Biochemist: The target is a FAS1-like dehydratase domain-containing protein from Pseudomonadota: MNATPTPAELSDAEVERFLAGMVGPAGRPERMAIEAGAARRMALALDNHDPVHYDREVALSRGYRGVVAPWPLLWLVYFTCNDPDVHHDFPFGKALVHGQDGYEFFEPMIVGDVVTMRMEIVEARLKHGKSGRLGQIVERRSFVNQYGQLCANLTTTLFRR

The starting minibinder is: MITYDIIPIKAKDEEEAEKIIKEFKEKGITPFGEPLKEYKIAVFPIKGKEILILLVKKKEEEN

The two are predicted to dock like this:
Amino acid sequence: MNATPTPAELSDAEVERFLAGMVGPAGRPERMAIEAGAARRMALALDNHDPVHYDREVALSRGYRGVVAPWPLLWLVYFTCNDPDVHHDFPFGKALVHGQDGYEFFEPMIVGDVVTMRMEIVEARLKHGKSGRLGQIVERRSFVNQYGQLCANLTTTLFRR
Amino acid sequence: MITYDIIPIKAKDEEEAEKIIKEFKEKGITPFGEPLKEYKIAVFPIKGKEILILLVKKKEEEN
């Protein structure tokens, strides 16, 4: 006999209490140095030829601290820093469905920066879908440089069933 | 601001990454059924032997 009830055995109130307890910082913060080669490869892949992504003197003349990494480089930071087990910690449902991503941008990431990624679960709610109950999890990852300046937020919505 | 649709895929090593990319090119579509020709493919080493594949489509700056 299983000692731990499945989600189907829990009342809506019990599920809601469990989900509420998940909100907050999760996973281990990690960091990555922003390297010139990575920034260049990303800019080329984006077909972005703005010299701010390649030429330090141009970037400085425009008021930046150095060569600007194109913002999609945050995905390299994500996969370098992300804790792969975060998605598997959810206690009910055996399926994980990735919904949508949202971005917020603040300070640019500059070549030579050390960017720390932190993750928190900002919302975890019970939803009633076509196939029954599911857990909606909203995760936010922040990308902060070595000066404590926020560079970006990445918000992802996941569903467990 | 210029935005992008990005489909990130992690491969365990270079051999798997090459197979994944070959399959995309042979099928001509993304994992979500969109025409692959609208996307550029970028490849980056990550930790260990793992490889990040990014399918990148530039979105118009609207308005």
């Amino acid at each position: 006999m299983n000692a731990t009830p499945t989600p189907a055995e829990l009342s809506d109130a019990e599920v809601e209490r469990f989900l509420a307890g998940m909100v907050g910082p999760a996973g281990r913060p990690e960091r990555m140095a922003i390297e010139a080669g990575a920034a260049r490869r990303m800019a080329l892949a984006l077909d972005n030829h703005d010299p701010v992504h390649y030429d330090r003197e141009v970037a400085l003349s425009r008021g930046y601290r150095g060569v600007v990494a194109p913002w999609p480089l945050l995905w390299l930071v994500y996969f370098t820093c992300n804790d792969p087990d975060v998605h598997h910690d959810f206690p009910f449902g055996k399926a994980l469905v990735h919904g949508q991503d949202g971005y917020e941008f603040f300070e640019p990431m500059i070549v030579g920066d050390v960017v720390t990624m932190r993750m928190e679960i900002v919302e975890a709610r019970l939803k009633h879908g076509k196939s029954g109950r599911l857990g909606q999890i909203v995760e936010r990852r922040s990308f902060v440089n070595q000066y404590g300046q926020l560079c970006a937020n990445l918000t992802t919505t996941l569903f467990r069933r | 601001m210029i935005t992008y649709d990005i489909i990130p895929i992690k491969a365990k090593d270079e051999e798997e990454a090459e197979k994944i990319i070959k399959e995309f090119k042979e099928k001509g579509i993304t994992p979500f059924g969109e025409p692959l020709k609208e996307y550029k493919i970028a490849v980056f080493p990550i930790k260990g032997k793992e490889i990040l594949i990014l399918l990148v489509k530039k979105k118009e700056e609207e308005n």

Structural biologist: All structures and effects on binding here are computed predictions, not laboratory measurements.

Biochemist: What does the binder replacement K58E do?

Structural biologist: It is predicted to be helpful and gives us the working design. On strand 3, lysine grazes target L46 and D47, whereas glutamate grazes only L46. Binder Y4 trades target L46 for F105, while binder K40 meets target L46, and binder A42 takes over from L54 against target M42. The benefit may come from this repacking.

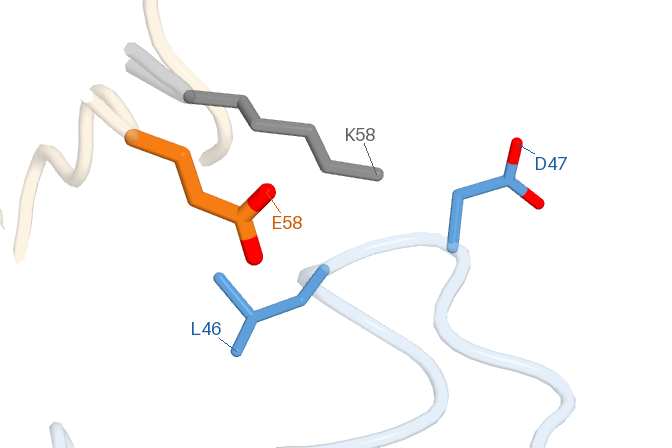
K58E beside target L46 and D47, with the old side chain gray, the new one orange and target residues blue. Only one of the repeated predictions is pictured each time, with dashes for its possible hydrogen bonds; the text follows the consensus of the predictions, so the two can differ.

Biochemist: What about K40Y with L54F?

Structural biologist: That candidate is predicted to be very harmful. Binder K40, on strand 2, normally rests against target L46, and binder L54, on strand 3, against target W75. With both rings introduced, the binder cannot be placed reliably. Crowding is possible, but neither replacement can be singled out.

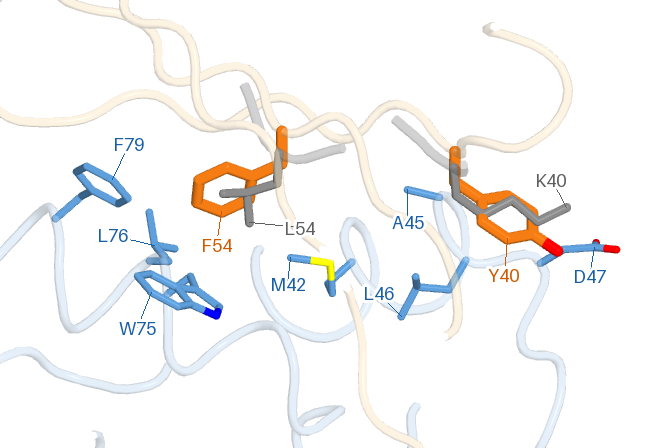
K40Y and L54F with target M42, L46, D47 and W75.

Biochemist: And A42W with K47H?

Structural biologist: They come out far behind in the prediction. On strand 2, binder A42 fits against target M42, while binder K47 skims target F79, T80 and N82. No dependable binding arrangement emerges afterward; perhaps tryptophan is too large for alanine's space.

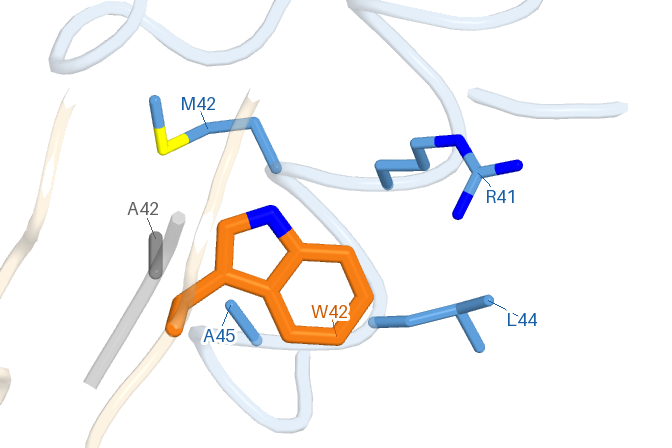
A42W near target R41, M42 and A45.

Biochemist: How do Y4K and F44I fare?

Structural biologist: The pair is predicted to be severely damaging. On strand 1, lysine loses tyrosine's contacts with target W71, P72 and F105. On strand 2, phenylalanine nestles among target A38, R41, M42, L73 and L76, but isoleucine keeps only R41 and M42. Losing either broad aromatic surface could account for the result.

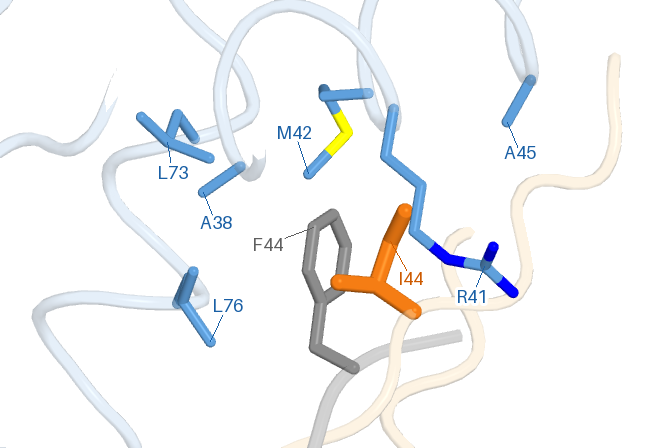
F44I among target A38, R41, M42, L73 and L76.

Biochemist: What happens with K40W and V56I?

Structural biologist: This candidate falls far behind in the prediction. Tryptophan merely brushes target A45 and L46, and isoleucine, on strand 3, keeps target L46 but loses P72. Binder Y4, A42 and F44 also lose contacts, suggesting a disturbance across the sheet that cannot be assigned to one replacement.

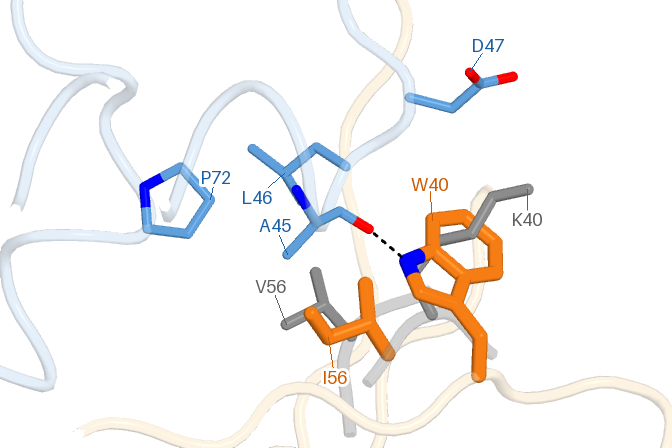
K40W and V56I near target A45, L46 and P72.

Biochemist: And F32M with E58P?

Structural biologist: They are predicted to be harmful. Binder loop position 32 loses its light touch on target H98, as does position 58 on target L46, and binder Y4 leaves target F105. Proline lacks a backbone hydrogen-bond donor and might unsettle strand 3.

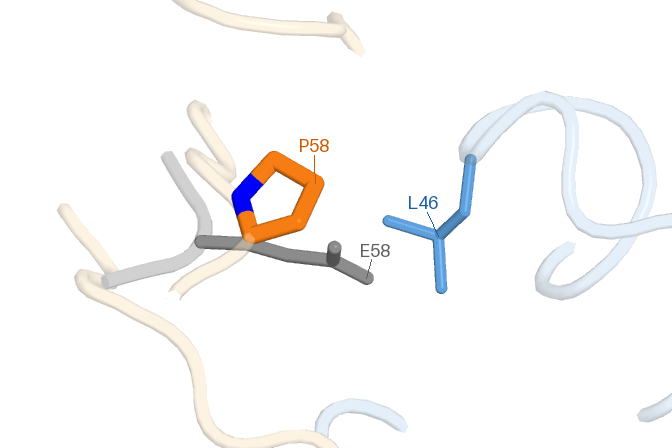
E58P beside target L46.

Biochemist: What does K40Q do alone?

Structural biologist: It is predicted to be highly damaging. Glutamine still lies against target L46, but binder Y4 and A42 lose target F105 and M42, respectively. Lysine's charge may matter near target D47, its salt-bridge partner in the starting design, though that bridge is not evident in the working design.

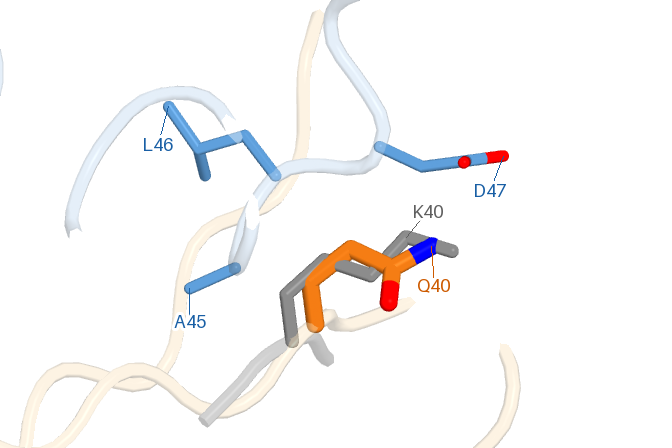
K40Q beside target A45, L46 and D47.

Biochemist: How about Y4W and I6W?

Structural biologist: Together they come out far behind in the prediction. Binder W4 retains target P72 but loses W71 and F105. Along the same strand, W6 keeps target P72 and W75 and adds Y103. That extra reach apparently cannot make up for tyrosine's fit.

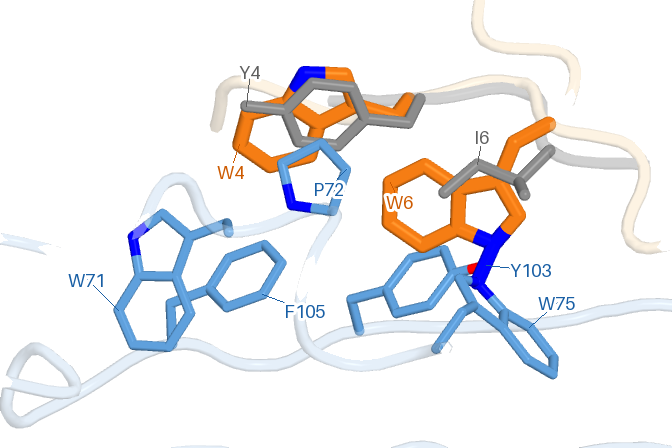
Y4W and I6W with target W71, P72, W75, Y103 and F105.

Biochemist: And K40T with A42K?

Structural biologist: These are predicted to be very harmful. The original side chains meet target L46 and M42, but this candidate has no trustworthy placement. Removing lysine from position 40 could be responsible, as could forcing a long, charged side chain against the target's methionine.

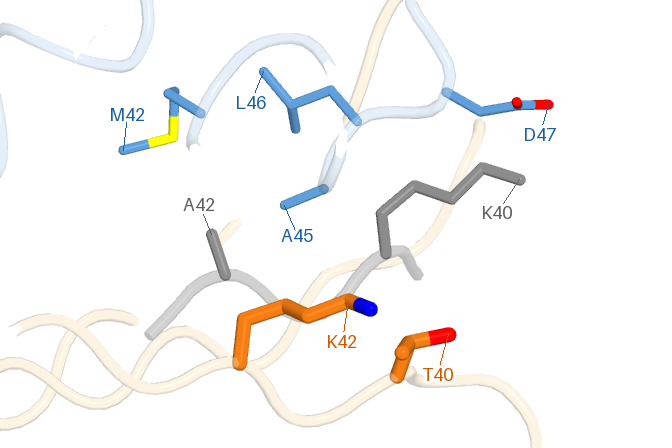
K40T and A42K near target M42, L46 and D47.

Biochemist: What about F44L with L54F?

Structural biologist: The prediction puts them far behind. Binder F54 adds target M42 and F79 to its W75 contact, but binder L44 loses target M42, L73 and L76. An aromatic ring on strand 3 seems unable to substitute for the one at position 44.

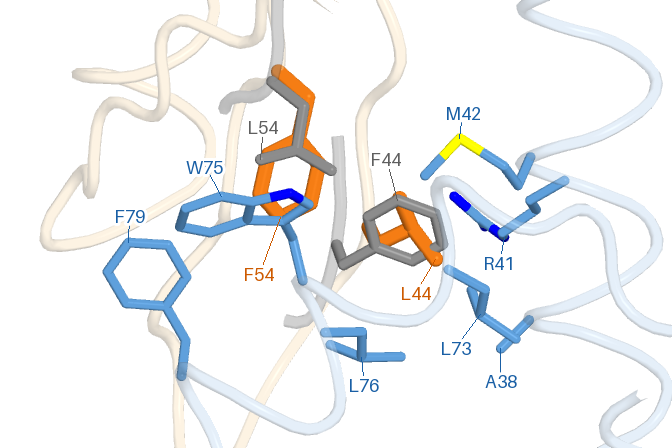
F44L and L54F among target M42, L73, W75, L76 and F79.

Biochemist: How do P8A and V56I fare?

Structural biologist: They are predicted to be advantageous, and both enter the working design. On strand 1, alanine keeps target F79 while giving up W75 and H98. Isoleucine adds target M42 to L46 and P72, and binder Y4 gains a backbone hydrogen bond to target Y103. Removing proline may let the strand settle while isoleucine fills more space. Neither is isolated, although V56I evidently need not be harmful without K40W.

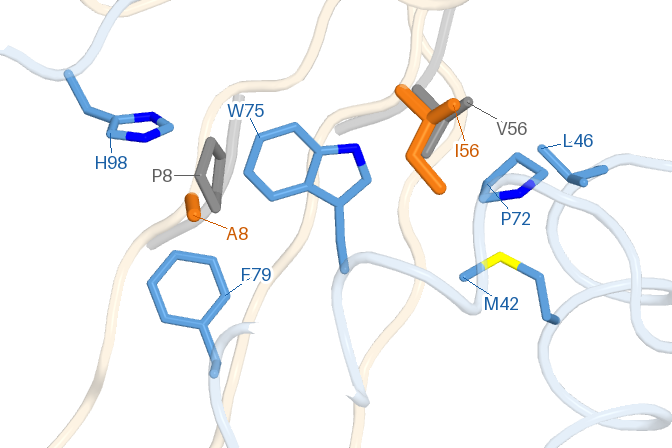
P8A and V56I with target M42, L46, P72, W75 and F79.

Biochemist: And V43Q with F44N?

Structural biologist: That pair is predicted to be severely damaging. Binder V43 ordinarily makes a backbone hydrogen bond to target R41, and binder F44 occupies a largely hydrophobic patch. The new complex is too uncertain to read, but small, polar asparagine probably suits that patch poorly.

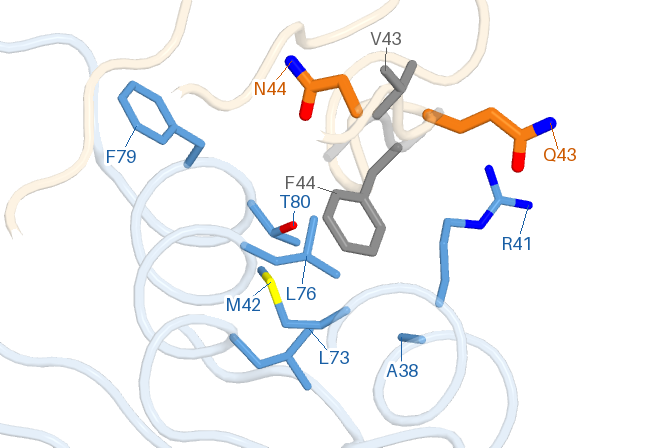
V43Q and F44N, overlaid on the earlier design's pose, near target R41, M42, L73 and L76.

Biochemist: What does E34K do?

Structural biologist: It is predicted to be harmless, with no real gain, so the working design stays. Neither side chain at this binder loop position contacts the target consistently.

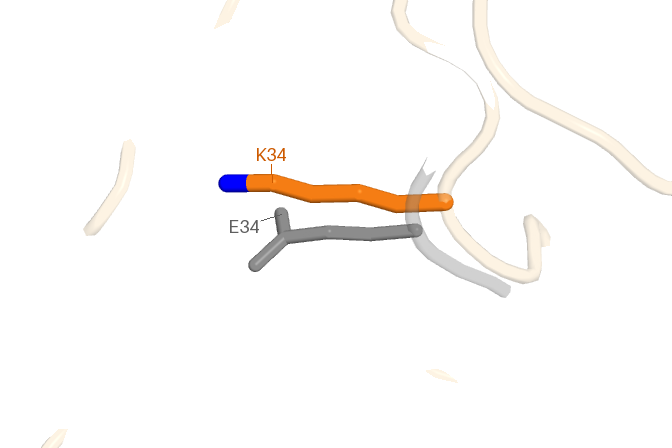
E34K, with no target residue close enough to draw.

Biochemist: How about F32I and L52M?

Structural biologist: They come out about level in the prediction and are not kept. Binder position 32 has no lasting contact either way. On strand 3, methionine adds target W75 to L76 and F79, but binder Y4 exchanges its backbone bond to target Y103 for a hydrogen bond to N48, and binder K40 and A42 lose packing. Gains and losses may cancel.

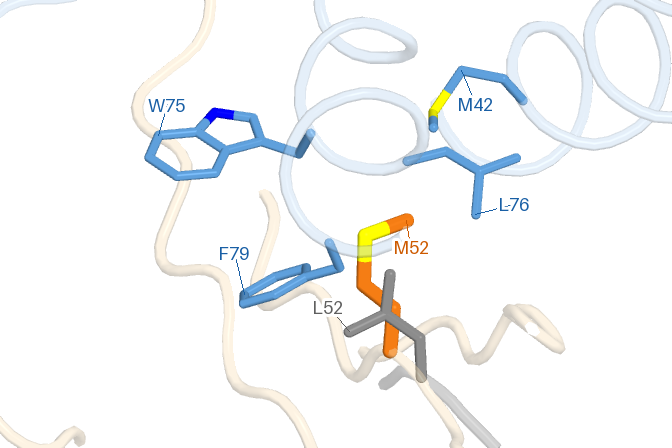
L52M near target W75, L76 and F79.

Biochemist: And I56L?

Structural biologist: It is predicted to be harmful. Leucine holds target L46 but loses M42 and P72. The two side chains are the same size, so branching close to the backbone probably fits better here.

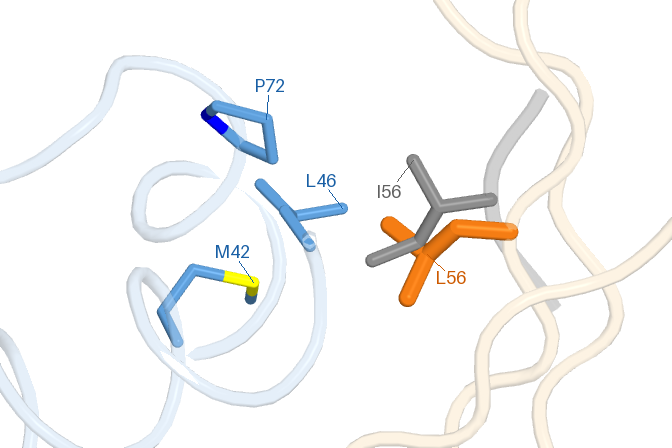
I56L with target M42, L46 and P72.

Biochemist: What happens with I6V and E34K?

Structural biologist: They come out ahead in the prediction, and both are kept. Valine rests on target W75 just as isoleucine does, and binder K34 has no steady partner. Since E34K alone makes little difference, I6V probably supplies the benefit, though the contacts do not explain how.

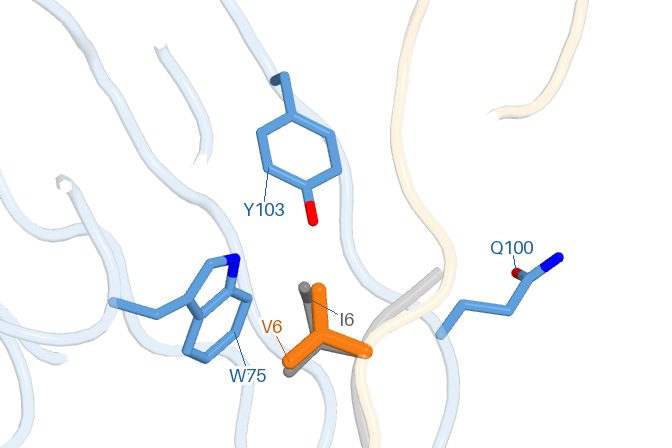
I6V near target W75, Q100 and Y103.

Biochemist: What about E16D?

Structural biologist: It is predicted to be tolerated, changes little and is not adopted. Neither acidic side chain engages the target from this position in the binder's helix.

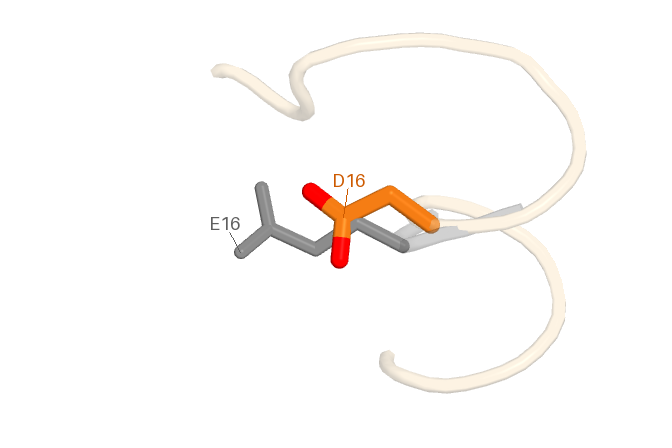
E16D, with no target residue near enough to show.

Biochemist: Which design is best overall?

Structural biologist: The one carrying I6V, P8A, E34K, V56I and K58E, which comes out far ahead of the start in the prediction and has a confidently modelled interface: MITYDVIAIKAKDEEEAEKIIKEFKEKGITPFGKPLKEYKIAVFPIKGKEILILLIKEKEEEN

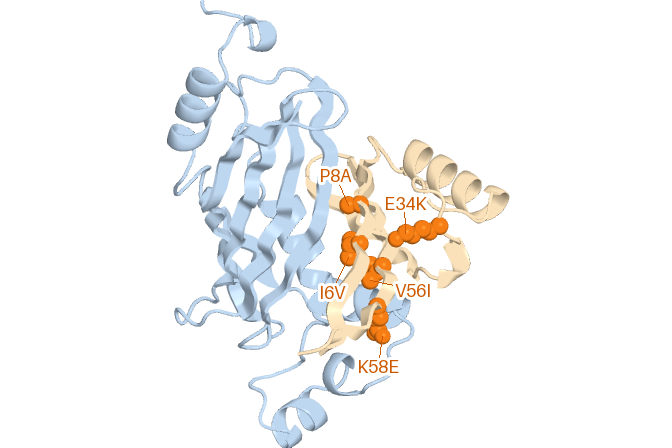
The whole final complex, with the target pale blue, the binder pale orange and side chains changed from the start as orange spheres.

Biochemist: What does this target want from a binder?

Structural biologist: The predictions favor a largely hydrophobic sheet with two aromatic anchors. Binder F44 sits among target A38, R41, M42, L73 and L76, and binder Y4 against target W71, P72 and F105. Backbone hydrogen bonds join binder Y4 and V43 to target Y103 and R41, respectively.

Around these, compact nonpolar side chains are favored: binder V6 and L54 on target W75, binder A8 and L52 on target F79, binder A42 on target M42, and binder I56 across target M42, L46 and P72. Binder position 40 does best as lysine, and 58 as glutamate.

The predictions argue against replacing binder K40 or putting leucine at 56. From paired replacements only, they also discourage changing either anchor, adding bulk at 42 or 54, and placing proline at 58.